# Antibody Fv variants against a bacterial histidine kinase

The starting design is an antibody Fv that sits on a mostly helical face of a bacterial histidine kinase, of which the target may be a single domain.

Starting design: VH: EVQLVESGGGLVQPGGSLRLSCAASGFTFILYKMNWVRQAPGKGLEWVGEIKNEYASYTTHYAESVKGRFTISRDDSKNSLYLQMNSLKTEDTAVYYCARLESFSDSLDPSKSEKAPWGQGTTVTVSS VL: DIVMTQTPLSLSVTPGQPASISCKSSQSLQHLPTGTALNWVLQKPGQSPQRLIYEASIRDSGVPDRFSGSGSGTDFTLKISRVEAEDVGVYYCMQLYSLPTFGQGTKLEIK

Target: MKILLVDDEVELVSAMAERLSFRGIDADWTDNGEDAMRMAAENEYAVAVLDMKMPKISGLELQEKLSGAHPNMHFIFLSGHGSESDFKAGCAAGCNYLIKPIDLEKLLEKIHEVTG

Co-folded model of the target and the binder:
């Protein structure tokens, strides 16, 4: 299984990708939505893990673009502490999310849940 | 509470067989690589083998001393790890532990680091 | 494959005094970006082993700050700044760079 991580915090997202690889999950990462769309066109990702707030595009906006081109892709959102109400407003119908700071077990549980 | 509990140890003759079990609870077992480690009486720790999770295709690896005689399996629906030991030798006499062996923490927050669990061990004695 | 060599194999320490244990690997345990695949494990009398230090220098939660790990490459050290009676047991270094291997163990006693 291959997944895509998108988060503008480069040190965080690269560390998450490495730790996922220790659990047998092949993860690519990028820090911006433009690269994310290019990478998704070049690779088949089962799950995209999207930071909700990024400089040029929100995670919800990026999900809209990616799901239009990739109807079988699943999405997990990363939300900062205290941003939950904005997140719920944008994800009214049972979207999958995690609260930062990220715990690898919780991320893996969510990945397993959405792909199982 | 994170817990690993081994069972199935006992006395067996050389050339015999024994199956050990490890019951896991308090964590999401299916996500983790699992290991067997043994300790002969008065000796240090010796890694026996590992079985990876479903994402790594349940790949197994074994210490040279047990390769071809021991088989590790898991049943993710029962949160259980197994060690099938065949063609047992007297040097296989040891306490056998199941364990998560990891060189990192799942949390990126250092204040939430948790130690990877070991079981209490089960004793295997191989003698005539 | 990777041989882990501990020194000393036995240590007898007066309470309140420091202790130091050396561990050397037959090849480098360093890899980027994850750092160093070395753990320190303590087995107290009559108990199962427990991890104390991971990534050579990071204490697990609940481990007292009198324990510290250091080193890189092939040379590693565990230090206890002031030994207490509860610290008795056998200390192992363990590598996870490849298939796991343990040092021989260092028995710590109070004199």
């Amino acid at each position: 299984m291959k997944i895509l991580l998108v988060d503008d915090e480069v040190e965080l997202v690269s560390a998450m990708a490495e730790r996922l690889s220790f659990r047998g999950i092949d993860a690519d990462w990028t820090d911006n939505g433009e690269d994310a769309m290019r990478m998704a066109a070049e690779n088949e990702y089962a799950v995209a893990v999207l930071d909700m707030k990024m400089p040029k595009i929100s995670g919800l906006e990026l999900q809209e673009k990616l799901s239009g081109a990739h109807p079988n892709m699943h999405f997990i959102f990363l939300s900062g502490h205290g941003s939950e109400s904005d997140f719920k407003a944008g994800c009214a119908a049972g979207c999958n999310y995690l609260i930062k700071p990220i715990d690898l077990e919780k991320l893996l549980e969510k990945i397993h849940e959405v792909t199982g | 509470e994170v817990q690993l509990v081994e069972s199935g140890g006992g006395l067996v003759q050389p050339g015999g067989s024994l199956r050990l079990s490890c019951a896991a609870s308090g964590f999401t077992f299916i996500l983790y690589k699992m290991n067997w480690v043994r300790q002969a009486p008065g000796k240090g720790l010796e890694w026996v083998g590992e079985i990876k999770n479903e994402y790594a295709s349940y790949t197994t690896h074994y210490a040279e001393s047990v390769k071809g005689r021991f088989t590790i399996s898991r049943d993710d629906s029962k949160n259980s790890l197994y060690l099938q030991m065949n063609s047992l030798k007297t040097e296989d006499t040891a306490v056998y532990y199941c364990a998560r062996l990891e060189s990192f923490s799942d949390s990126l927050d250092p204040s939430k680091s948790e130690k990877a669990p070991w079981g209490q061990g089960t004793t295997v004695t191989v003698s005539s | 494959d990777i041989v882990m060599t501990q020194t000393p194999l036995s240590l007898s320490v007066t309470p309140g005094q420091p202790a130091s244990i050396s561990c050397k690997s037959s090849q480098s345990l360093q890899h980027l970006p994850t750092g160093t695949a070395l753990n320190w494990v303590l087995q107290k009398p009559g108990q199962s082993p427990q991890r104390l230090i991971y990534e050579a220098s990071i204490r697990d939660s609940g481990v007292p700050d009198r324990f510290s790990g250091s080193g890189s490459g092939t040379d590693f050290t565990l230090k206890i700044s002031r030994v207490e009676a509860e610290d008795v047991g056998v200390y192992y270094c363990m590598q996870l760079y490849s298939l796991p291997t343990f040092g021989q163990g260092t028995k710590l006693e109070i004199k």

Every structure and binding outcome here comes from computation, not measurement. Numbering runs sequentially along each chain. Antibody residues carry VH or VL, and unprefixed residues are the target's.

CDR-H1 lies along E105, L108, E109 and H112, while CDR-H2 reaches M1, G24 and I25. CDR-H3 covers R19, F22, R23 and L104, and CDR-L1 meets E18 and F22. Each round is compared with the parent sequence, the best design up to that point.

Round 1. What happens when VH D106N and VH L108D are made together in CDR-H3? Result: Predicted binding is about the same, and neither is kept. VH N106 gives up a salt bridge with R23, escapes the like charge of E105 and hydrogen-bonds to D103. VH D108 trades packing on R19 for a salt bridge, touches P101 and forms a backbone hydrogen bond with I102.

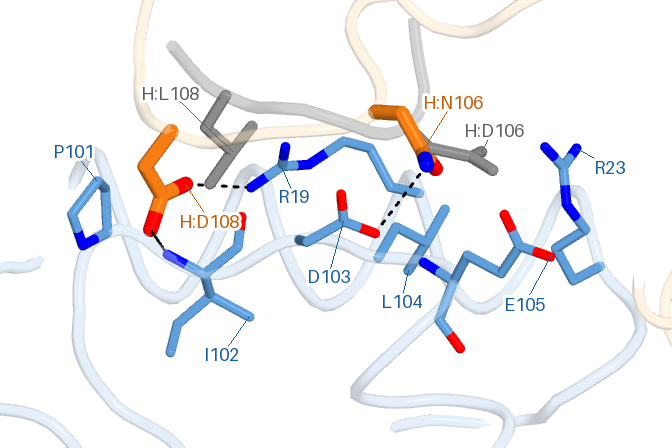
VH D106N and VH L108D near R19, R23 and P101 to E105, with old side chains gray, new ones orange and target residues blue. In every panel, a dashed line is a polar contact in that particular model; the description keeps to bonds found in a majority of the models.

Round 2. What does VH D106N do alone? Result: It is expected to help greatly and enters the parent sequence. Aspartate pairs with R23 but sits close to the negative E105. Neutral asparagine hydrogen-bonds to R23, keeps the backbone bond to L104 and packs against E105, so relief of repulsion is the likely benefit. VH F104 also reaches L104. By comparison, VH L108D appears to cancel this gain in round 1.

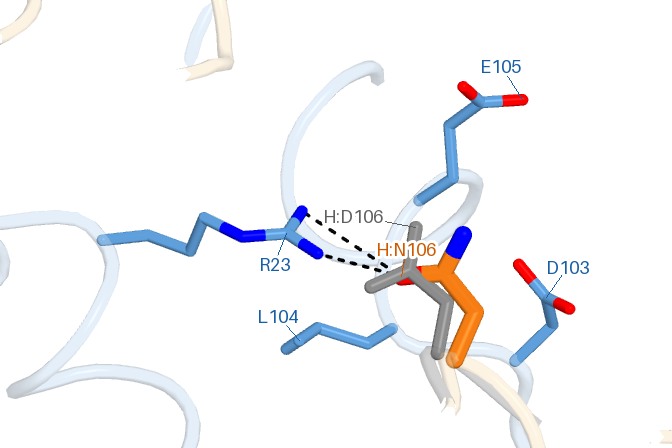
VH D106N with R23, D103, L104 and E105.

Round 3. How does VH S103P, in CDR-H3, fare? Result: The mutation is expected to help and is carried forward. Serine has no consistent contact, whereas proline rests against F22, and VH L108 gains a backbone hydrogen bond with I102. Proline's nonpolar ring suits an aromatic neighbor and may also steady the loop.

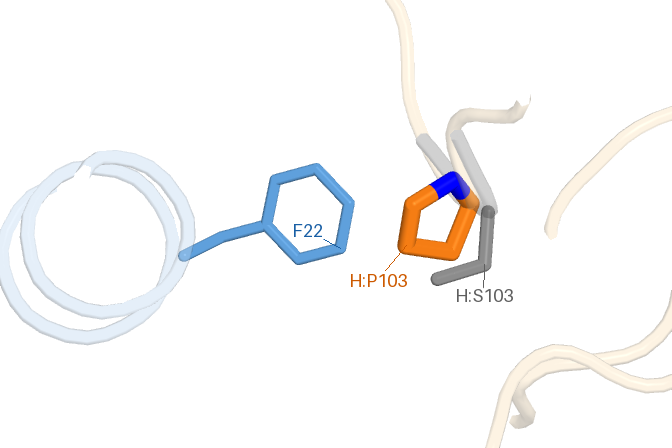
VH S103P beside F22.

Round 4. Does VL L32S, in CDR-L1, change anything? Result: Little difference is predicted, so leucine stays. Packing against E18 gives way to a hydrogen bond with the same residue, apparently an even trade.

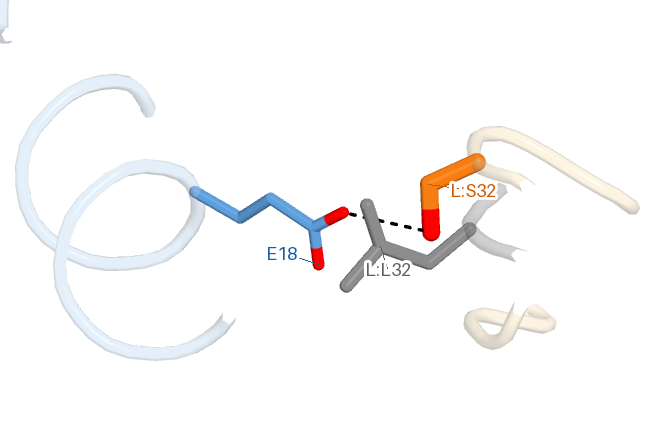
VL L32S beside E18.

Round 5. What follows from pairing VH K33F in CDR-H1 with VL G35L in CDR-L1? Result: Together they are expected to help, and both join the parent sequence. Lysine only grazes F22, but phenylalanine lies against F22, R23 and G24. VL L35 adds packing on F22 and a backbone hydrogen bond to E18, where glycine has no lasting contact. VL H31 contacts F22 and VL T34 hydrogen-bonds to E18, while backbone bonds from VH S105 to R19 and VH L108 to I102 disappear. Fuller burial of F22 may explain the gain, though neither mutation can be credited separately.

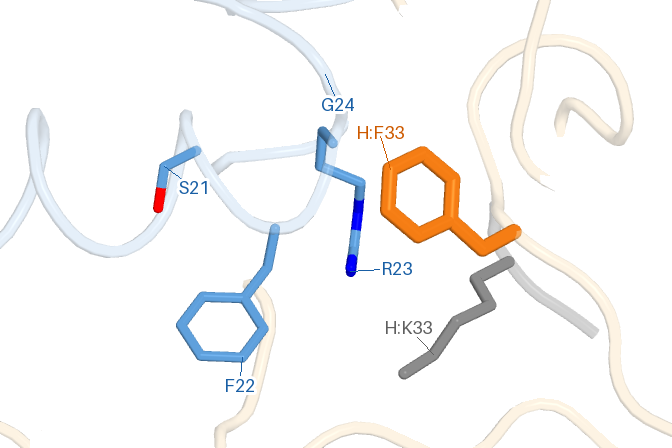
VH K33F with F22, R23 and G24.

Round 6. What about VH Y55F in CDR-H2 with VL E55R in CDR-L2? Result: This pair is expected to hurt and is dropped. VH F55 extends its packing to I111 and H112 but lacks the hydroxyl that bonds to H112, which bonds to VH E54 instead. The charge reversal in VL removes a salt bridge with R19. Either loss could be responsible.

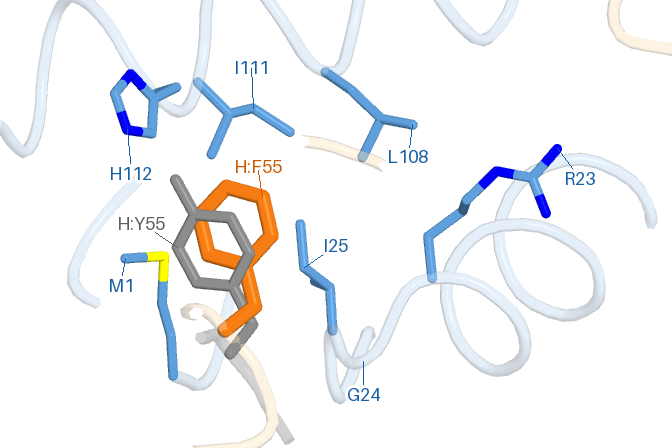
VH Y55F among M1, G24, I25, I111 and H112.

Round 7. Does adding a hydroxyl through VH F33Y matter? Result: The prediction hardly moves, and phenylalanine remains. Tyrosine still packs against F22 and R23 and now hydrogen-bonds to the G24 backbone, suggesting that the shared ring is what counts.

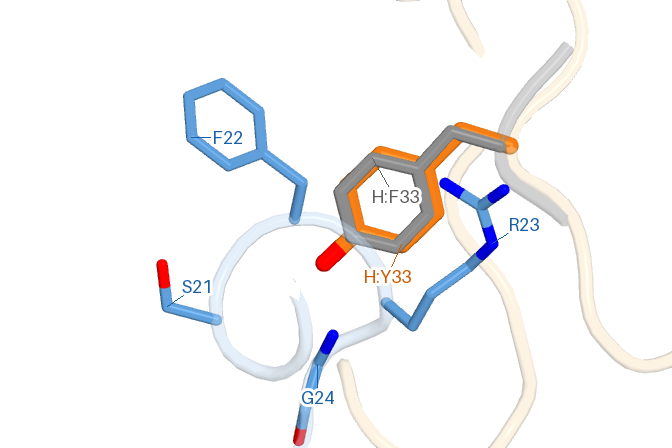
VH F33Y with F22, R23 and G24.

Round 8. What is the effect of VH N106A? Result: It is expected to hurt, so asparagine stays. Alanine loses the hydrogen bond to R23 and the packing on L104 and E105, and its backbone bond shifts from L104 to E105. VH T28 also loses contacts with E105 and E109. A methyl group seems unable to link the two helices as the amide does.

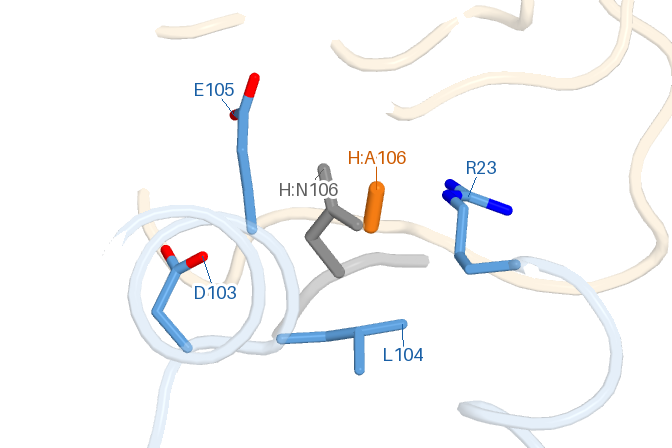
VH N106A with R23, L104 and E105.

Round 9. How do VH Y32D and VH F33V fare in CDR-H1? Result: They are expected to hurt badly, and neither is retained. VH Y32 packs against R23 and E105 and hydrogen-bonds to E105, while aspartate offers only a salt bridge with R23. VH V33 scarcely reaches F22. VH F104 loses R23, although VH D109 gains P101. The new charge pair probably cannot replace the packing of two rings.

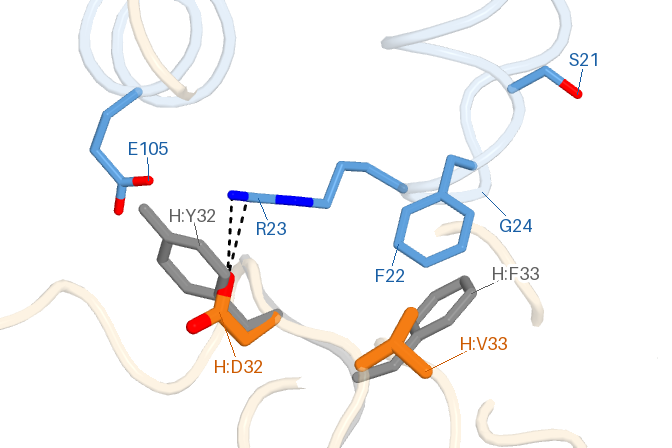
VH Y32D and VH F33V with F22, R23, G24 and E105.

Round 10. What if VH Y32W accompanies VH N106I? Result: A large loss in binding is predicted, and the parent sequence stands. Tryptophan preserves the packing but not the hydrogen bond to E105. Isoleucine keeps only the backbone bond to L104. New contacts from VH L31 and VH L108 do not compensate, which suggests that one or both of the lost polar groups matter.

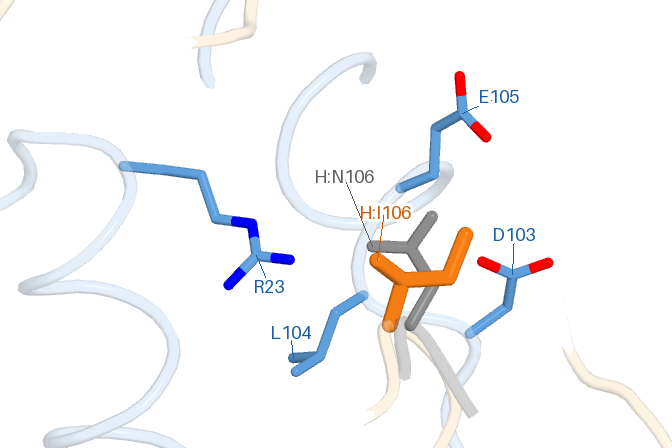
VH N106I with R23, L104 and E105.

Round 11. What does VH T28S do in CDR-H1? Result: It is expected neither to help nor to hurt, and is not adopted. Serine keeps the backbone bond to E105 and the hydrogen bond to E109, so threonine's methyl group looks dispensable.

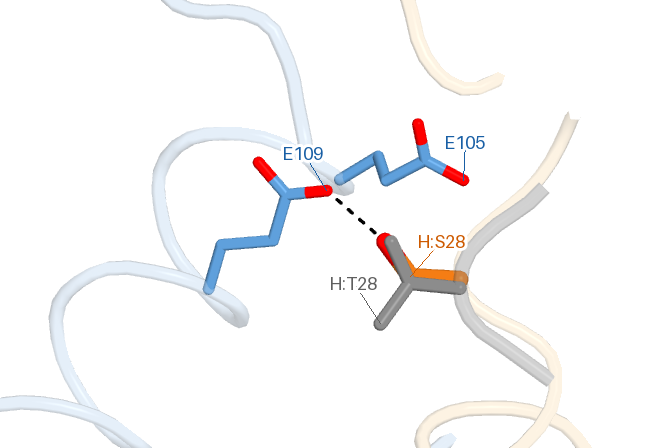
VH T28S with E105 and E109.

Round 12. How does VH S107I, in CDR-H3, compare? Result: Modelled binding stays level, and serine is retained. Both side chains merely brush I102 and D103, so the added bulk seems to find little to grip. VH L108 loses its packing on R19 without evident cost.

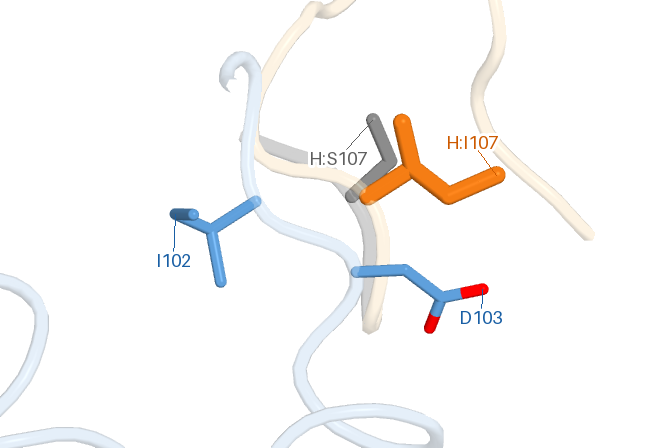
VH S107I near I102 and D103.

Round 13. What comes of VH T28N with VH F104W? Result: The combination is expected to hurt and is set aside. VH N28 keeps only the hydrogen bond to E109. In CDR-H3, tryptophan holds R19 and F22 but exchanges R23 and L104 for E18. CDR-L1 gains packing on S14 and E18, yet VL T34 loses its bond to E18 and VL L35 leaves F22. The larger ring may crowd this area, but its effect is not isolated.

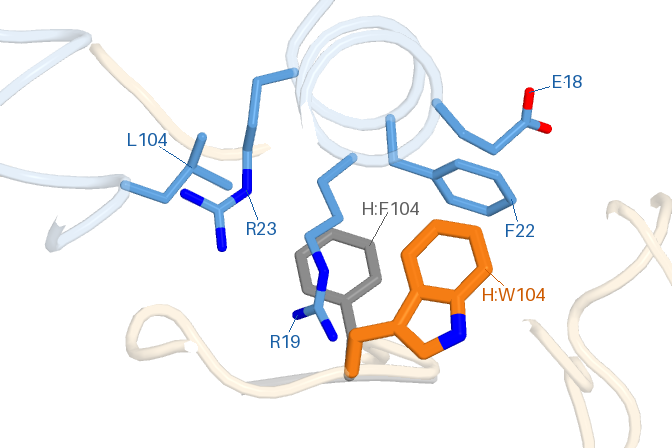
VH F104W among E18, R19, F22, R23 and L104.

Round 14. What happens with VH F27Y in CDR-H1 and VH E102I in CDR-H3? Result: These are expected to hurt severely, so both are discarded. Either ring at VH position 27 only skims E105. Isoleucine removes the salt bridge with R23, and VH F104 slips off R23 and L104, despite new CDR-H3 contacts with R19, P101 and I102. The missing salt bridge is the likelier cause.

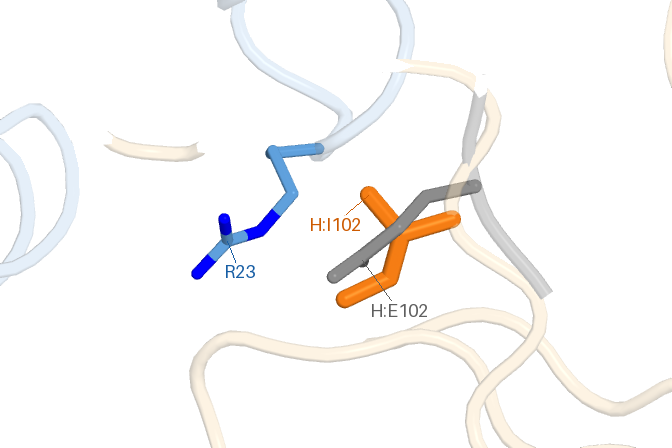
VH E102I near R23.

Round 15. And VH E102N with VH N106V? Result: Predicted binding falls sharply, leaving the parent sequence unchanged. VH N102 hardly reaches R23 and VH V106 has no side-chain group to hydrogen-bond with it, so the arginine loses two partners. VH T28 and VH Y32 also shed contacts. A new salt bridge from VH E114 to R23 does not rescue the design, suggesting that placement matters as well as charge.

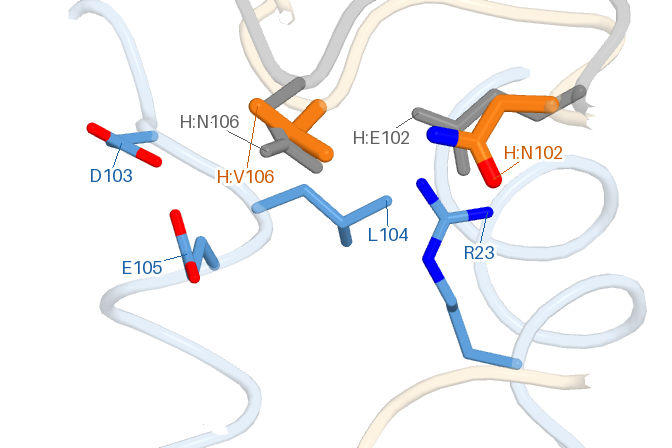
VH E102N and VH N106V with R23, L104 and E105.

Round 16. What does VH A56S do in CDR-H2? Result: No appreciable change is expected, and alanine stays. Both residues make only glancing contact with G24, consistent with a position at the rim of the interface.

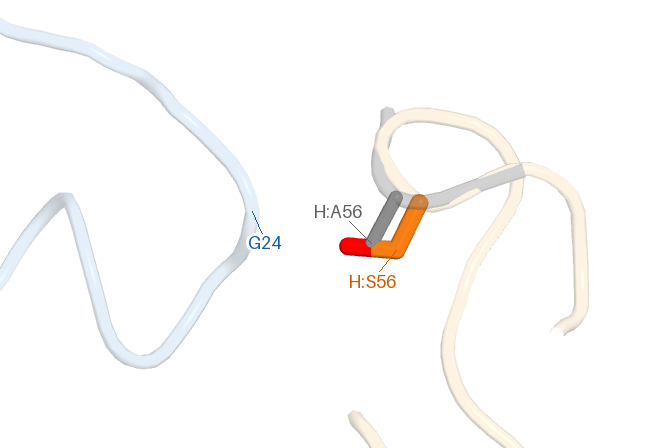
VH A56S near G24.

The best design overall carries VH K33F, VH S103P, VH D106N and VL G35L, and is predicted to bind far better than the start.

Final design: VH: EVQLVESGGGLVQPGGSLRLSCAASGFTFILYFMNWVRQAPGKGLEWVGEIKNEYASYTTHYAESVKGRFTISRDDSKNSLYLQMNSLKTEDTAVYYCARLEPFSNSLDPSKSEKAPWGQGTTVTVSS VL: DIVMTQTPLSLSVTPGQPASISCKSSQSLQHLPTLTALNWVLQKPGQSPQRLIYEASIRDSGVPDRFSGSGSGTDFTLKISRVEAEDVGVYYCMQLYSLPTFGQGTKLEIK

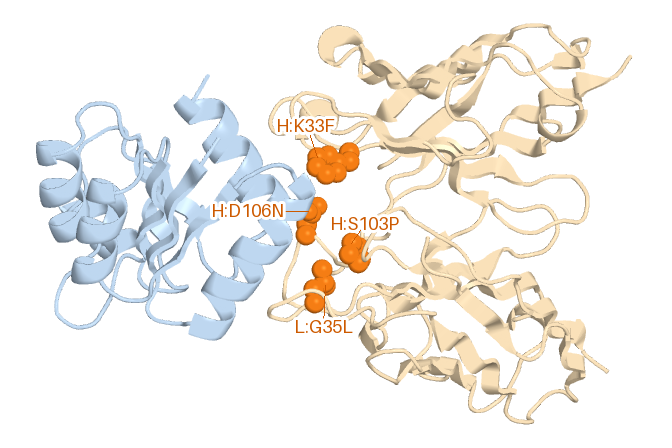
The final complex, with the target pale blue, the binder pale orange and side chains that differ from the start as orange spheres.

Against this target, the predictions favor well-placed polar partners for R23 and E105: an acid at VH 102, a neutral amide at VH 106 and a tyrosine at VH 32. Around F22 they favor nonpolar packing, with proline at VH 103, phenylalanine at VH 104, phenylalanine or tyrosine at VH 33 and leucine at VL 35. The preferred designs also keep a small hydroxyl side chain at VH 28, VH Y55 against H112 and VL E55 opposite R19. The evidence is most direct for VH N106 and VH P103, since most other preferences rest on paired mutations.

The predictions argue against aspartate or aliphatic residues at VH 106, aspartate at VH 108, removing the rings at VH 32 and VH 33 together, and stripping R23 of its partners. They offer little reward for the substitutions tried at the rim, at VH 56 and VH 107.